# Reshaping a minibinder for a Rieske domain-containing protein

A phenylalanine on a loop between two strands is the landmark of this site. The target is a Rieske domain-containing protein from Sordariales, possibly represented by just one domain, and its partner is a helical minibinder of 63 residues. All structures and binding outcomes here are computational estimates, and none has been measured.

Target: MNFLSAFRTPTRPEAQWFKVGLASSFPDLGLDEEDTHTLAHTRTCNANTSPGCKVFHVPKDDPSSGNEVPVPENEATGDMTDQVLVFQRKGTFHAIDHQCPHSSFPLSQGMPFDIEDFGIVLSAGITCPKHGWSFDLFSGRADRGNYRLKVWEVQLRDPADGALDKEVWVRRKQRMG

Starting binder: NEIDFDGISEETLIRILFKRMQKRNPGAAGVTLEDFERYYYSLSERERRRYWLYLRLYMYLNQ

Co-folded model of the target and the binder:
Amino acid sequence: MNFLSAFRTPTRPEAQWFKVGLASSFPDLGLDEEDTHTLAHTRTCNANTSPGCKVFHVPKDDPSSGNEVPVPENEATGDMTDQVLVFQRKGTFHAIDHQCPHSSFPLSQGMPFDIEDFGIVLSAGITCPKHGWSFDLFSGRADRGNYRLKVWEVQLRDPADGALDKEVWVRRKQRMG
Amino acid sequence: NEIDFDGISEETLIRILFKRMQKRNPGAAGVTLEDFERYYYSLSERERRRYWLYLRLYMYLNQ
Repeated sequence: MNFLSAFRTPTRPEAQWFKVGLASSFPDLGLDEEDTHTLAHTRTCNANTSPGCKVFHVPKDDPSSGNEVPVPENEATGDMTDQVLVFQRKGTFHAIDHQCPHSSFPLSQGMPFDIEDFGIVLSAGITCPKHGWSFDLFSGRADRGNYRLKVWEVQLRDPADGALDKEVWVRRKQRMG
Repeated sequence: NEIDFDGISEETLIRILFKRMQKRNPGAAGVTLEDFERYYYSLSERERRRYWLYLRLYMYLNQ
């Protein structure tokens, strides 16, 4: 065992995880039959309107130094690189690049939907309102062209204090191979 | 493993969707291709684009 360690191939540094909050702090979207709202403008319980998602700046070289940033009300100006958009929909947590890979428009203004095979839910997507491009929330594939939405990894962890709520952690996907 | 969908006509997409709809919904045997085309073109452009995303997903799931 110790002898073989001398022949280890150098590995790529593993992308670091960043905690985005507790699962209960994310409303579970898409349960309303008339869910036509954007991620940024959802009706939460008790009739208040608030963002149904969170956005974080997560530096590539030090993800632990990341922080939550405000969800833009409209088209954002400024640099949204290294921002991750996080939300829960129909029991699944999603983390994606905040900016549309085609237009850089904030996907927090996007509208999520089910991708159905005529009655069977296969997947879910999001439509960017800027030019109407849609992306699969799991693979990042677009409805047209060769742009791909970067989808981040999500992990639910038990909190150290033993509470039943889950911690939501995200990281950039590792390259395969 | 990726499939390039460039060059697939909208007519071809509609026929694929129609056959798949019939397979998933045997009770819709009375729906003709013409009926389905009318439904498809009644959708907004944004809604029609969702079917292109479905096609890309479905093609990879069947490979």

Residues numbered above 100 belong to the target, and all others named belong to the binder. Initially, the binder's first two helices gather around target Phe118, while the third lies across neighbouring strands and the loop bearing Asp143. Each mutant is made from and compared with the parent, the best design up to that point.

## Arg49Val

Problem: Is Arg49Val a stronger or a weaker candidate for binding?

Solution: Much weaker, the prediction says. On helix 3, Arg49 forms a salt bridge with target Asp143, hydrogen-bonds to its backbone and rests against Arg144. The mutant has no reliable modelled pose, plausibly because valine is short and lacks a polar tip. The parent stays.

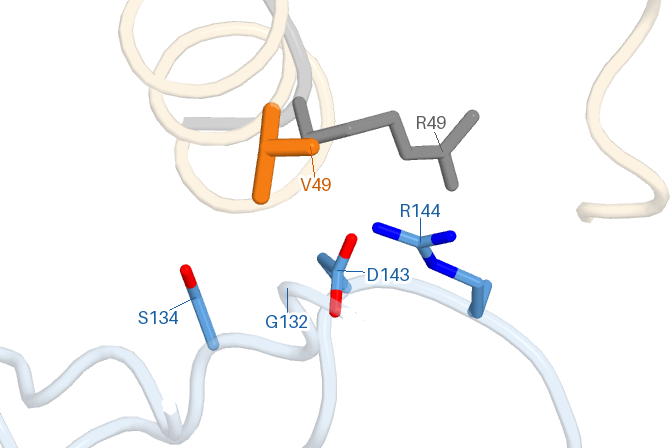
Arg49Val laid onto the parent's pose near Asp143 and Arg144, with the old side chain gray, the new one orange and target residues blue. Each close-up shows one of several predicted models, with close polar atoms joined by dashes; the text counts only contacts that most of the models share.

## Arg20Gly and Phe36His

Problem: Is binding enhanced by Arg20Gly with Phe36His?

Solution: No, it is predicted to be greatly diminished. Arg20 on helix 1 pairs with target Asp117 and joins Phe36 of helix 2 against Phe118. Glycine removes one side chain, histidine makes the other more polar, and no trustworthy pose emerges. Either swap could be responsible, and neither is kept.

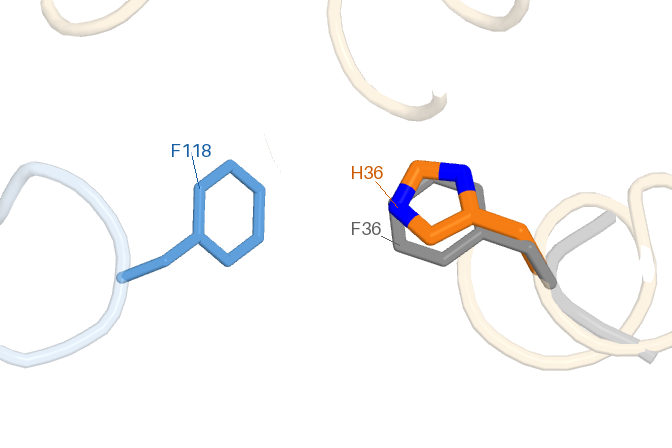
Phe36His laid onto the parent's pose beside target Phe118.

## Arg49Asp

Problem: Does Arg49Asp damage the interface?

Solution: Yes, predicted binding suffers badly. Aspartate puts a negative charge where arginine paired with target Asp143, and it cannot donate the backbone hydrogen bond. Nearby Arg144 apparently offers no rescue, since the mutant cannot be placed with confidence. Arg49 stays.

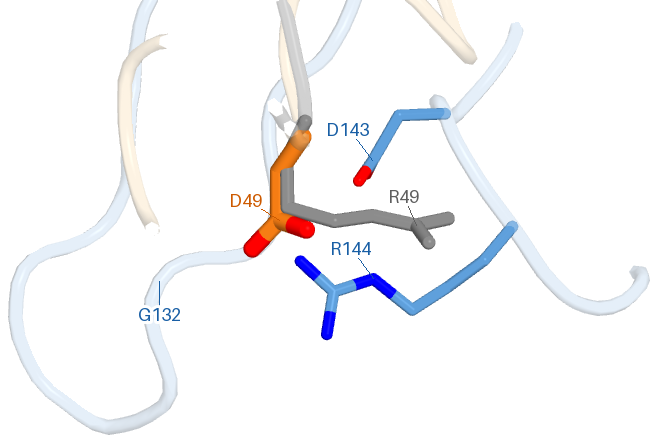
Arg49Asp laid onto the parent's pose near target Asp143 and Arg144.

## Arg46Gln and Tyr60Asp

Problem: What do Arg46Gln and Tyr60Asp do to binding?

Solution: They enhance it in the model. On helix 3, Gln46 touches target Thr127 as arginine did. Tyr60 merely leaned on Arg141, whereas Asp60 forms a salt bridge with it. Binder Glu2 loses its bridges to Arg141 and Arg148, and Leu53 leaves Phe113. The new charge pair may explain the gain, but neither swap is tested alone. This mutant becomes the parent.

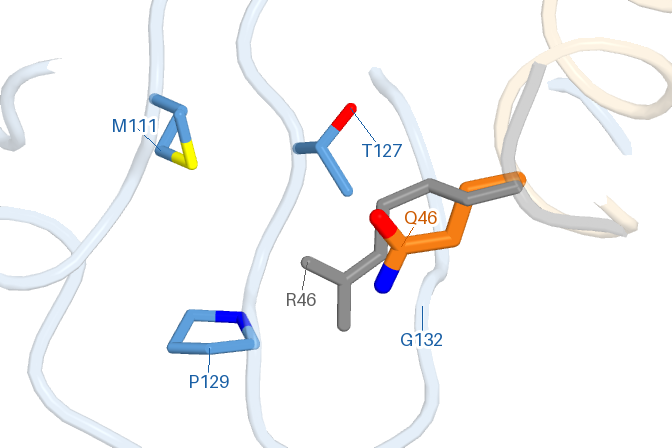
Arg46Gln with target Thr127, Pro129 and Gly132.

## Leu17Phe and Arg49Lys

Problem: Tighter or looser binding after Leu17Phe with Arg49Lys?

Solution: Far looser, as computed, with no dependable pose. Leu17 on helix 1 touches target Phe118, where a ring might crowd it. Lysine keeps the charge at position 49 but lacks arginine's broad hydrogen-bonding head for Asp143. The two effects cannot be separated, and both swaps are dropped.

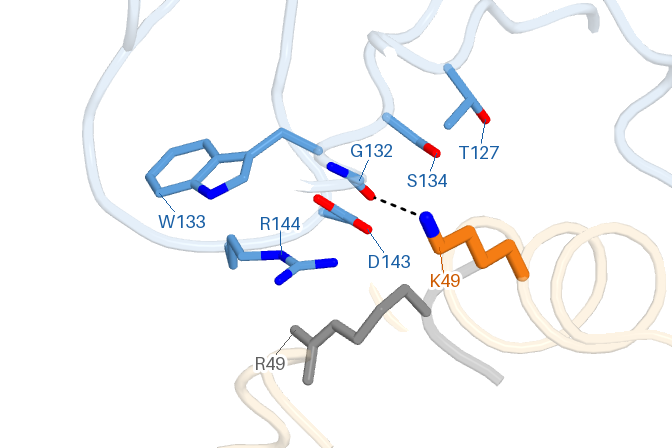
Arg49Lys near target Ser134, Asp143 and Arg144.

## Leu53Ser

Problem: Does Leu53Ser make a stronger or a weaker candidate?

Solution: A far weaker one, by prediction. Leu53 sits midway along helix 3, nestled against target Ile115, Ser134, Phe135, Asp136, Ala142 and Asp143. Small, polar serine probably leaves that space unfilled, and the model finds no convincing pose. Leucine stays.

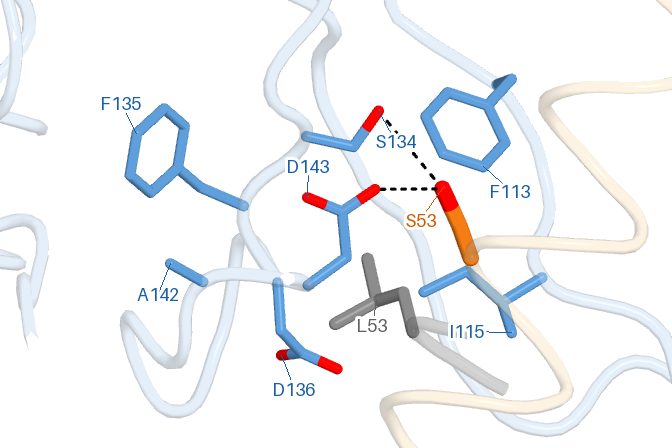
Leu53Ser amid target Ile115, Phe135, Ala142 and Asp143.

## Leu57Val

Problem: Does Leu57Val enhance binding?

Solution: Yes, predicted binding is enhanced. One turn beyond Leu53, Leu57 touches target Ile115 and Asp136, and valine retains only Asp136. Elsewhere, binder Phe5 gains contact with Arg144 and Gly145, and Gln46 hydrogen-bonds to the Gly132 backbone. A smaller side chain may let the binder settle differently. This mutant is the new parent.

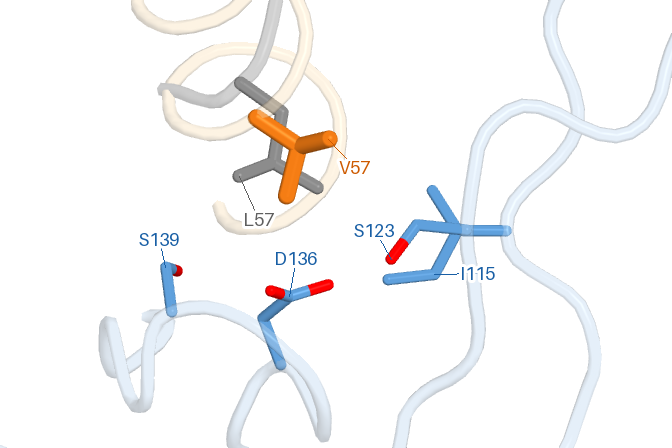
Leu57Val with target Ile115 and Asp136.

## Tyr54Arg

Problem: Does Tyr54Arg harm the interface?

Solution: Yes, binding is expected to suffer severely. Tyr54 on helix 3 covers target Ile115, Glu116, Asp117 and Leu122 and hydrogen-bonds to Asp117. Arginine reaches only Glu116, bonding to its backbone. Val57 gains Ile115, but Arg49 loses its Asp143 salt bridge and Leu53 loses Asp136 and Ala142. A long, charged side chain seems to unsettle this partly nonpolar patch. The parent stays.

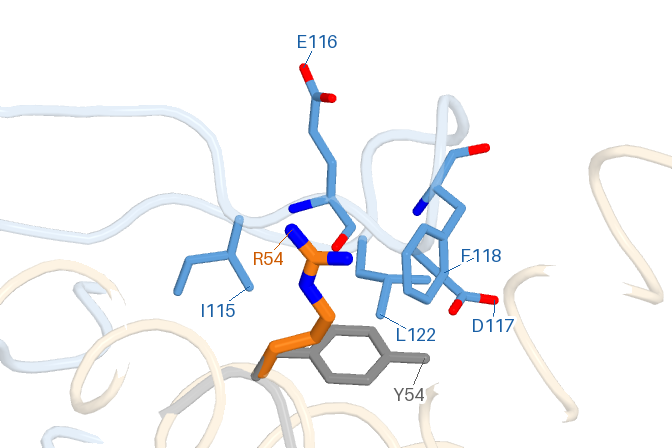
Tyr54Arg with target Ile115, Glu116, Asp117 and Leu122.

## Tyr51Trp and Tyr54Glu

Problem: How do Tyr51Trp and Tyr54Glu affect binding?

Solution: They greatly impair predicted binding. Trp51 presses against target Phe118, which tyrosine only grazed. Glu54 keeps Ile115 and bonds to the Glu116 backbone, but loses Asp117 and Leu122. Although Val57 and Tyr58 gain contacts, Phe5 leaves the target loop and Arg49 loses its backbone hydrogen bond. An acid among acids is suspect, though tryptophan may share the blame. Neither is kept.

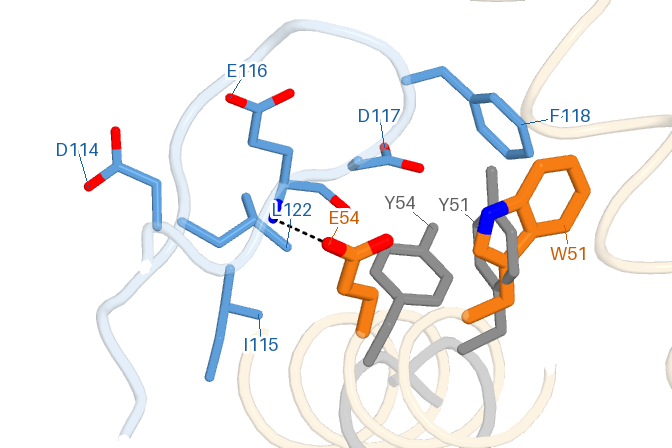
Tyr54Glu and Tyr51Trp with target Glu116, Asp117 and Phe118.

## Leu55Ile

Problem: Is binding tighter or looser after Leu55Ile?

Solution: Neither, really, in the model. Neither side chain touches the target consistently from this spot on helix 3, which probably explains the tolerance. Contacts shift around Phe5, Gln46 and Arg56 with no clear net effect. The parent stays.

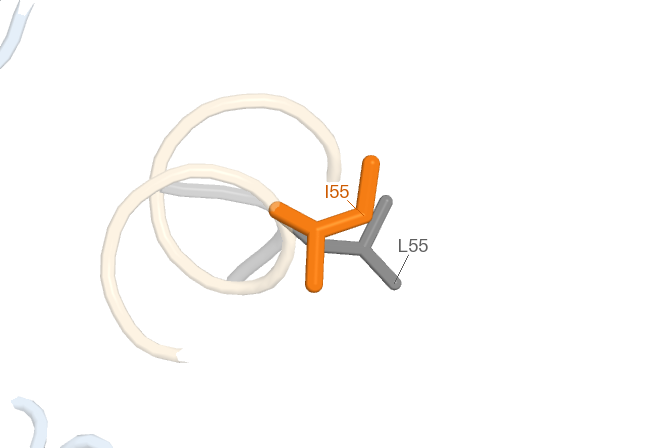
Leu55Ile, with no target residue close enough to draw.

## Leu61Glu

Problem: Is Leu61Glu a stronger or a weaker candidate?

Solution: Weaker, the model suggests. Near the end of helix 3, Leu61 rests on target Leu122, which glutamate only brushes. The Phe5 contacts and Gln46's bond to Gly132 also go. A charged group is presumably a poor partner for leucine, and the swap is dropped.

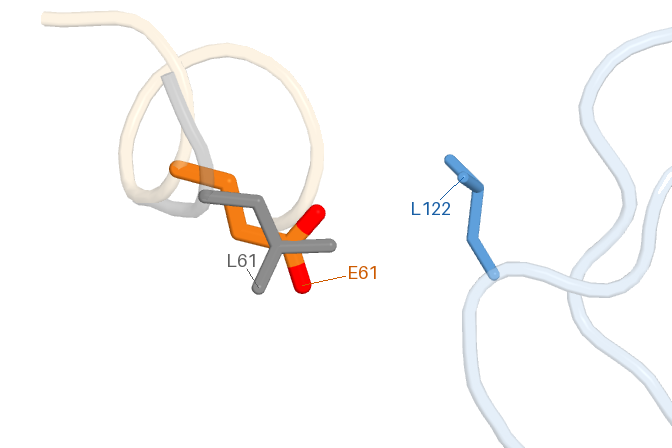
Leu61Glu beside target Leu122.

## Arg20Ala and Asn25Lys

Problem: Is binding enhanced by Arg20Ala with Asn25Lys?

Solution: No, computed binding is sharply diminished. Ala20 still touches target Phe118 but cannot pair with Asp117. Lys25, in the loop after helix 1, makes fuller contact with Phe118 than asparagine did. The missing salt bridge is a likely cost, though the swaps are not separated. Both are discarded.

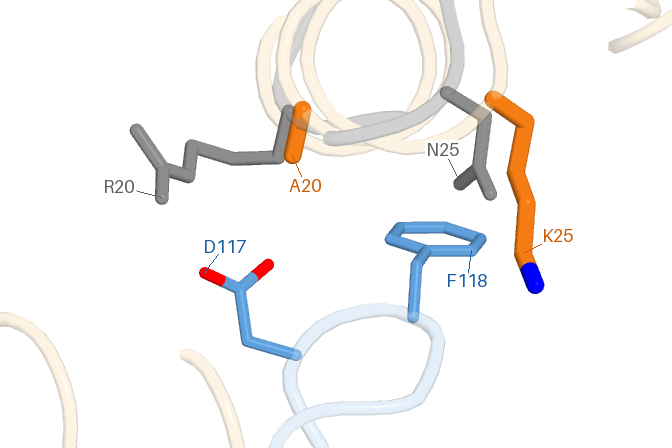
Arg20Ala and Asn25Lys with target Asp117 and Phe118.

## Arg20Glu and Tyr51Asp

Problem: Do Arg20Glu and Tyr51Asp damage the interface?

Solution: Yes, predicted binding suffers heavily. Glutamate replaces the positive partner of target Asp117 with a negative one, and aspartate replaces a ring at the edge of Phe118. No credible pose results, perhaps because both acids repel this acidic stretch. The parent stays.

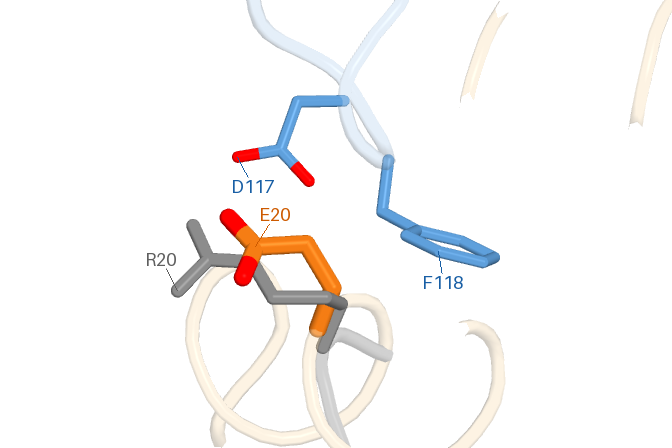
Arg20Glu laid onto the parent's pose near target Asp117 and Phe118.

## Gln46Ser and Leu53Ile

Problem: What do Gln46Ser and Leu53Ile do to binding?

Solution: They strongly impair it, by prediction. Gln46 hydrogen-bonds to target Ser134 and the Gly132 backbone, while the shorter serine makes no lasting contact. Ile53 retains most of leucine's neighbours, trading Ala142 for Phe113, and Phe5 loses its contacts. Lost reach or altered branching could be the cause, and neither swap is kept.

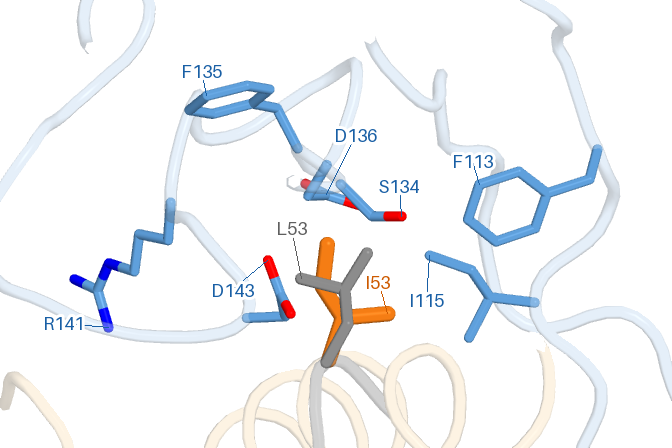
Leu53Ile with target Phe113, Ile115, Phe135 and Asp143.

## Phe5Trp and Arg20Gly

Problem: Tighter or looser binding after Phe5Trp with Arg20Gly?

Solution: Much looser, the model indicates. In the binder's opening loop, Trp5 only skims target Arg141, whereas phenylalanine lay against Arg144 and Gly145. Gly20 gives up Asp117 and Phe118, while Leu17 loses Phe118 and Arg24 loses Ile120. This suggests that helix 1 loosens without Arg20, although tryptophan may contribute. The parent stays.

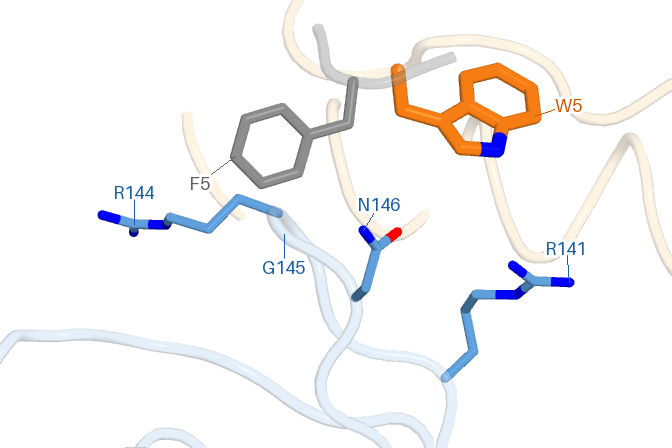
Phe5Trp near target Arg141, Arg144 and Gly145.

## Arg20Lys

Problem: Does Arg20Lys make a stronger or a weaker candidate?

Solution: Weaker, as predicted here. Lysine keeps both the salt bridge to target Asp117 and the contact with Phe118, and Phe5 loses Gly145. These contacts do not readily explain the drop, though arginine's flat head may fit better. Arg20 stays.

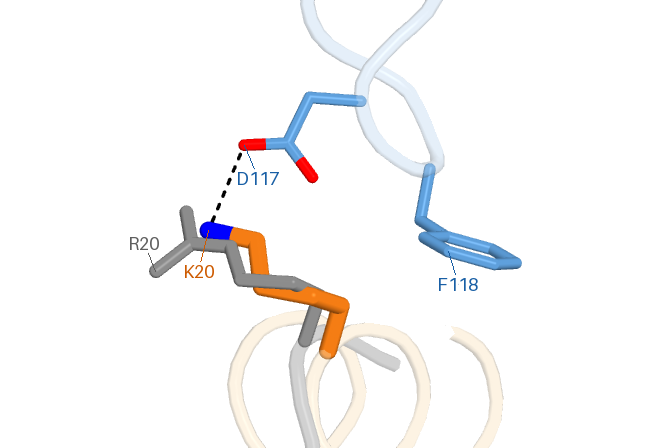
Arg20Lys with target Asp117 and Phe118.

## Phe5Val and Tyr54Ala

Problem: Is binding enhanced by Phe5Val with Tyr54Ala?

Solution: Yes, it is enhanced in the model. Val5 only grazes target Gly145 and Asn146. Ala54 lightly touches Ile115, Glu116 and Leu122, without tyrosine's hydrogen bond to Asp117. Meanwhile Leu53 trades Asp136 for Arg141, Val57 gains Ile115, and Arg56 gains Asp143 but loses its bond to Gly145.

Removing bulk may let helix 3 seat better, though neither swap can claim the credit. Tyr54 is apparently dispensable here, so the earlier losses at this position may reflect the charged replacements. This mutant becomes the parent.

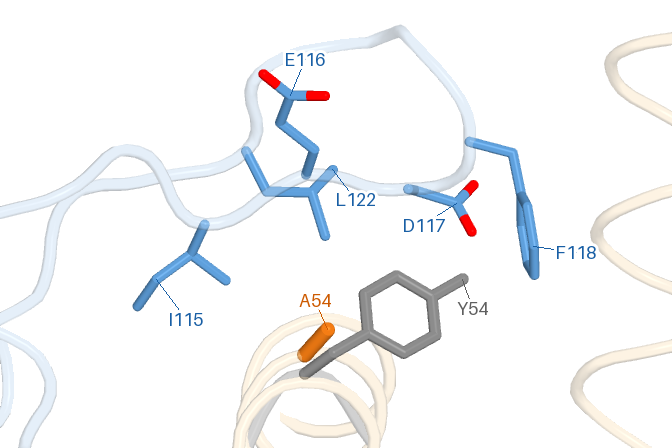
Tyr54Ala with target Ile115, Glu116 and Leu122.

## Val5Leu

Problem: Does Val5Leu damage the interface?

Solution: No, predicted binding holds about level. Leucine loses valine's faint contact with target Gly145 and Asn146. Binder Asp6 loses a salt bridge to Arg141, while Arg50 gains a hydrogen bond to Thr127 and Leu61 meets Leu122. These shifts may offset one another, and the parent stays.

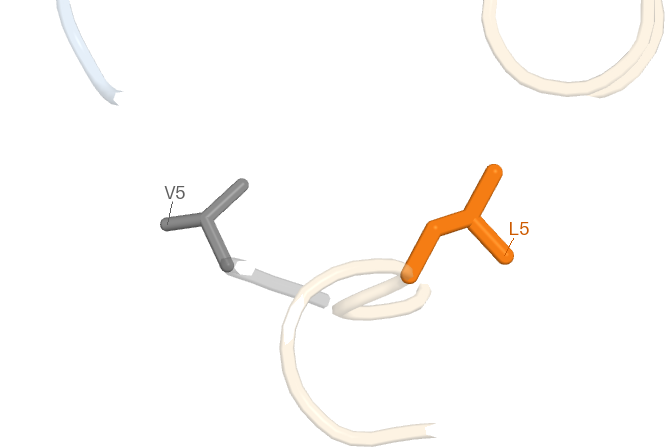
Val5Leu, with the parent laid onto the mutant's pose and no target residue close enough to draw.

## The design with Phe5Val, Arg46Gln, Tyr54Ala, Leu57Val and Tyr60Asp

The best design carries these five swaps. Its predicted binding is far better than that of the starting binder, and its interface is modelled with confidence.

Final binder: NEIDVDGISEETLIRILFKRMQKRNPGAAGVTLEDFERYYYSLSEQERRRYWLALRVYMDLNQ

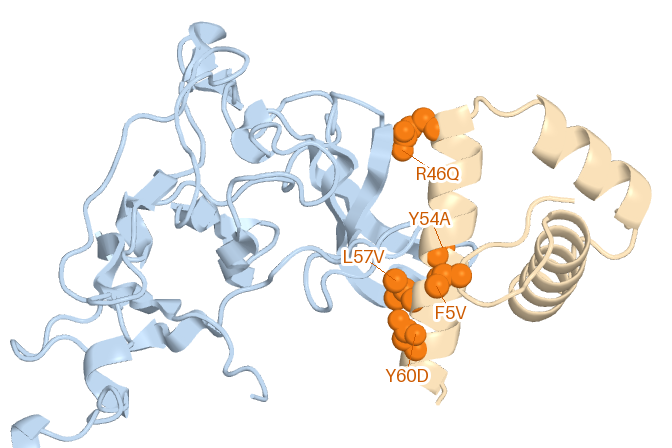
The final complex, with the target pale blue, the binder pale orange and side chains that differ from the start as orange spheres.

## What the predictions favor

Around target Phe118, the predictions favor a cradle of binder Leu17, Arg20, Met21, Arg24, Phe36 and Tyr51, with both arginines pairing with Asp117. Every mutant that replaces Arg20 fares worse, even with lysine.

On helix 3, they favor arginine at 49, bonding to the target's Asp143 backbone, and leucine at 53, against Ile115, Phe135 and Ala142. Arg56 adds a backbone bond to Ala142, though it is never varied. Target Arg141 finds acidic partners in Asp6 and Asp60.

Small nonpolar side chains suit positions 54 and 57, with only Val57 tested alone. Position 55 tolerates isoleucine, and position 5 accepts valine or leucine. The predictions argue against shortening Arg20 or Arg49 or making them acidic, against serine at 53, and against charged side chains at 54 or glutamate at 61, near target Leu122.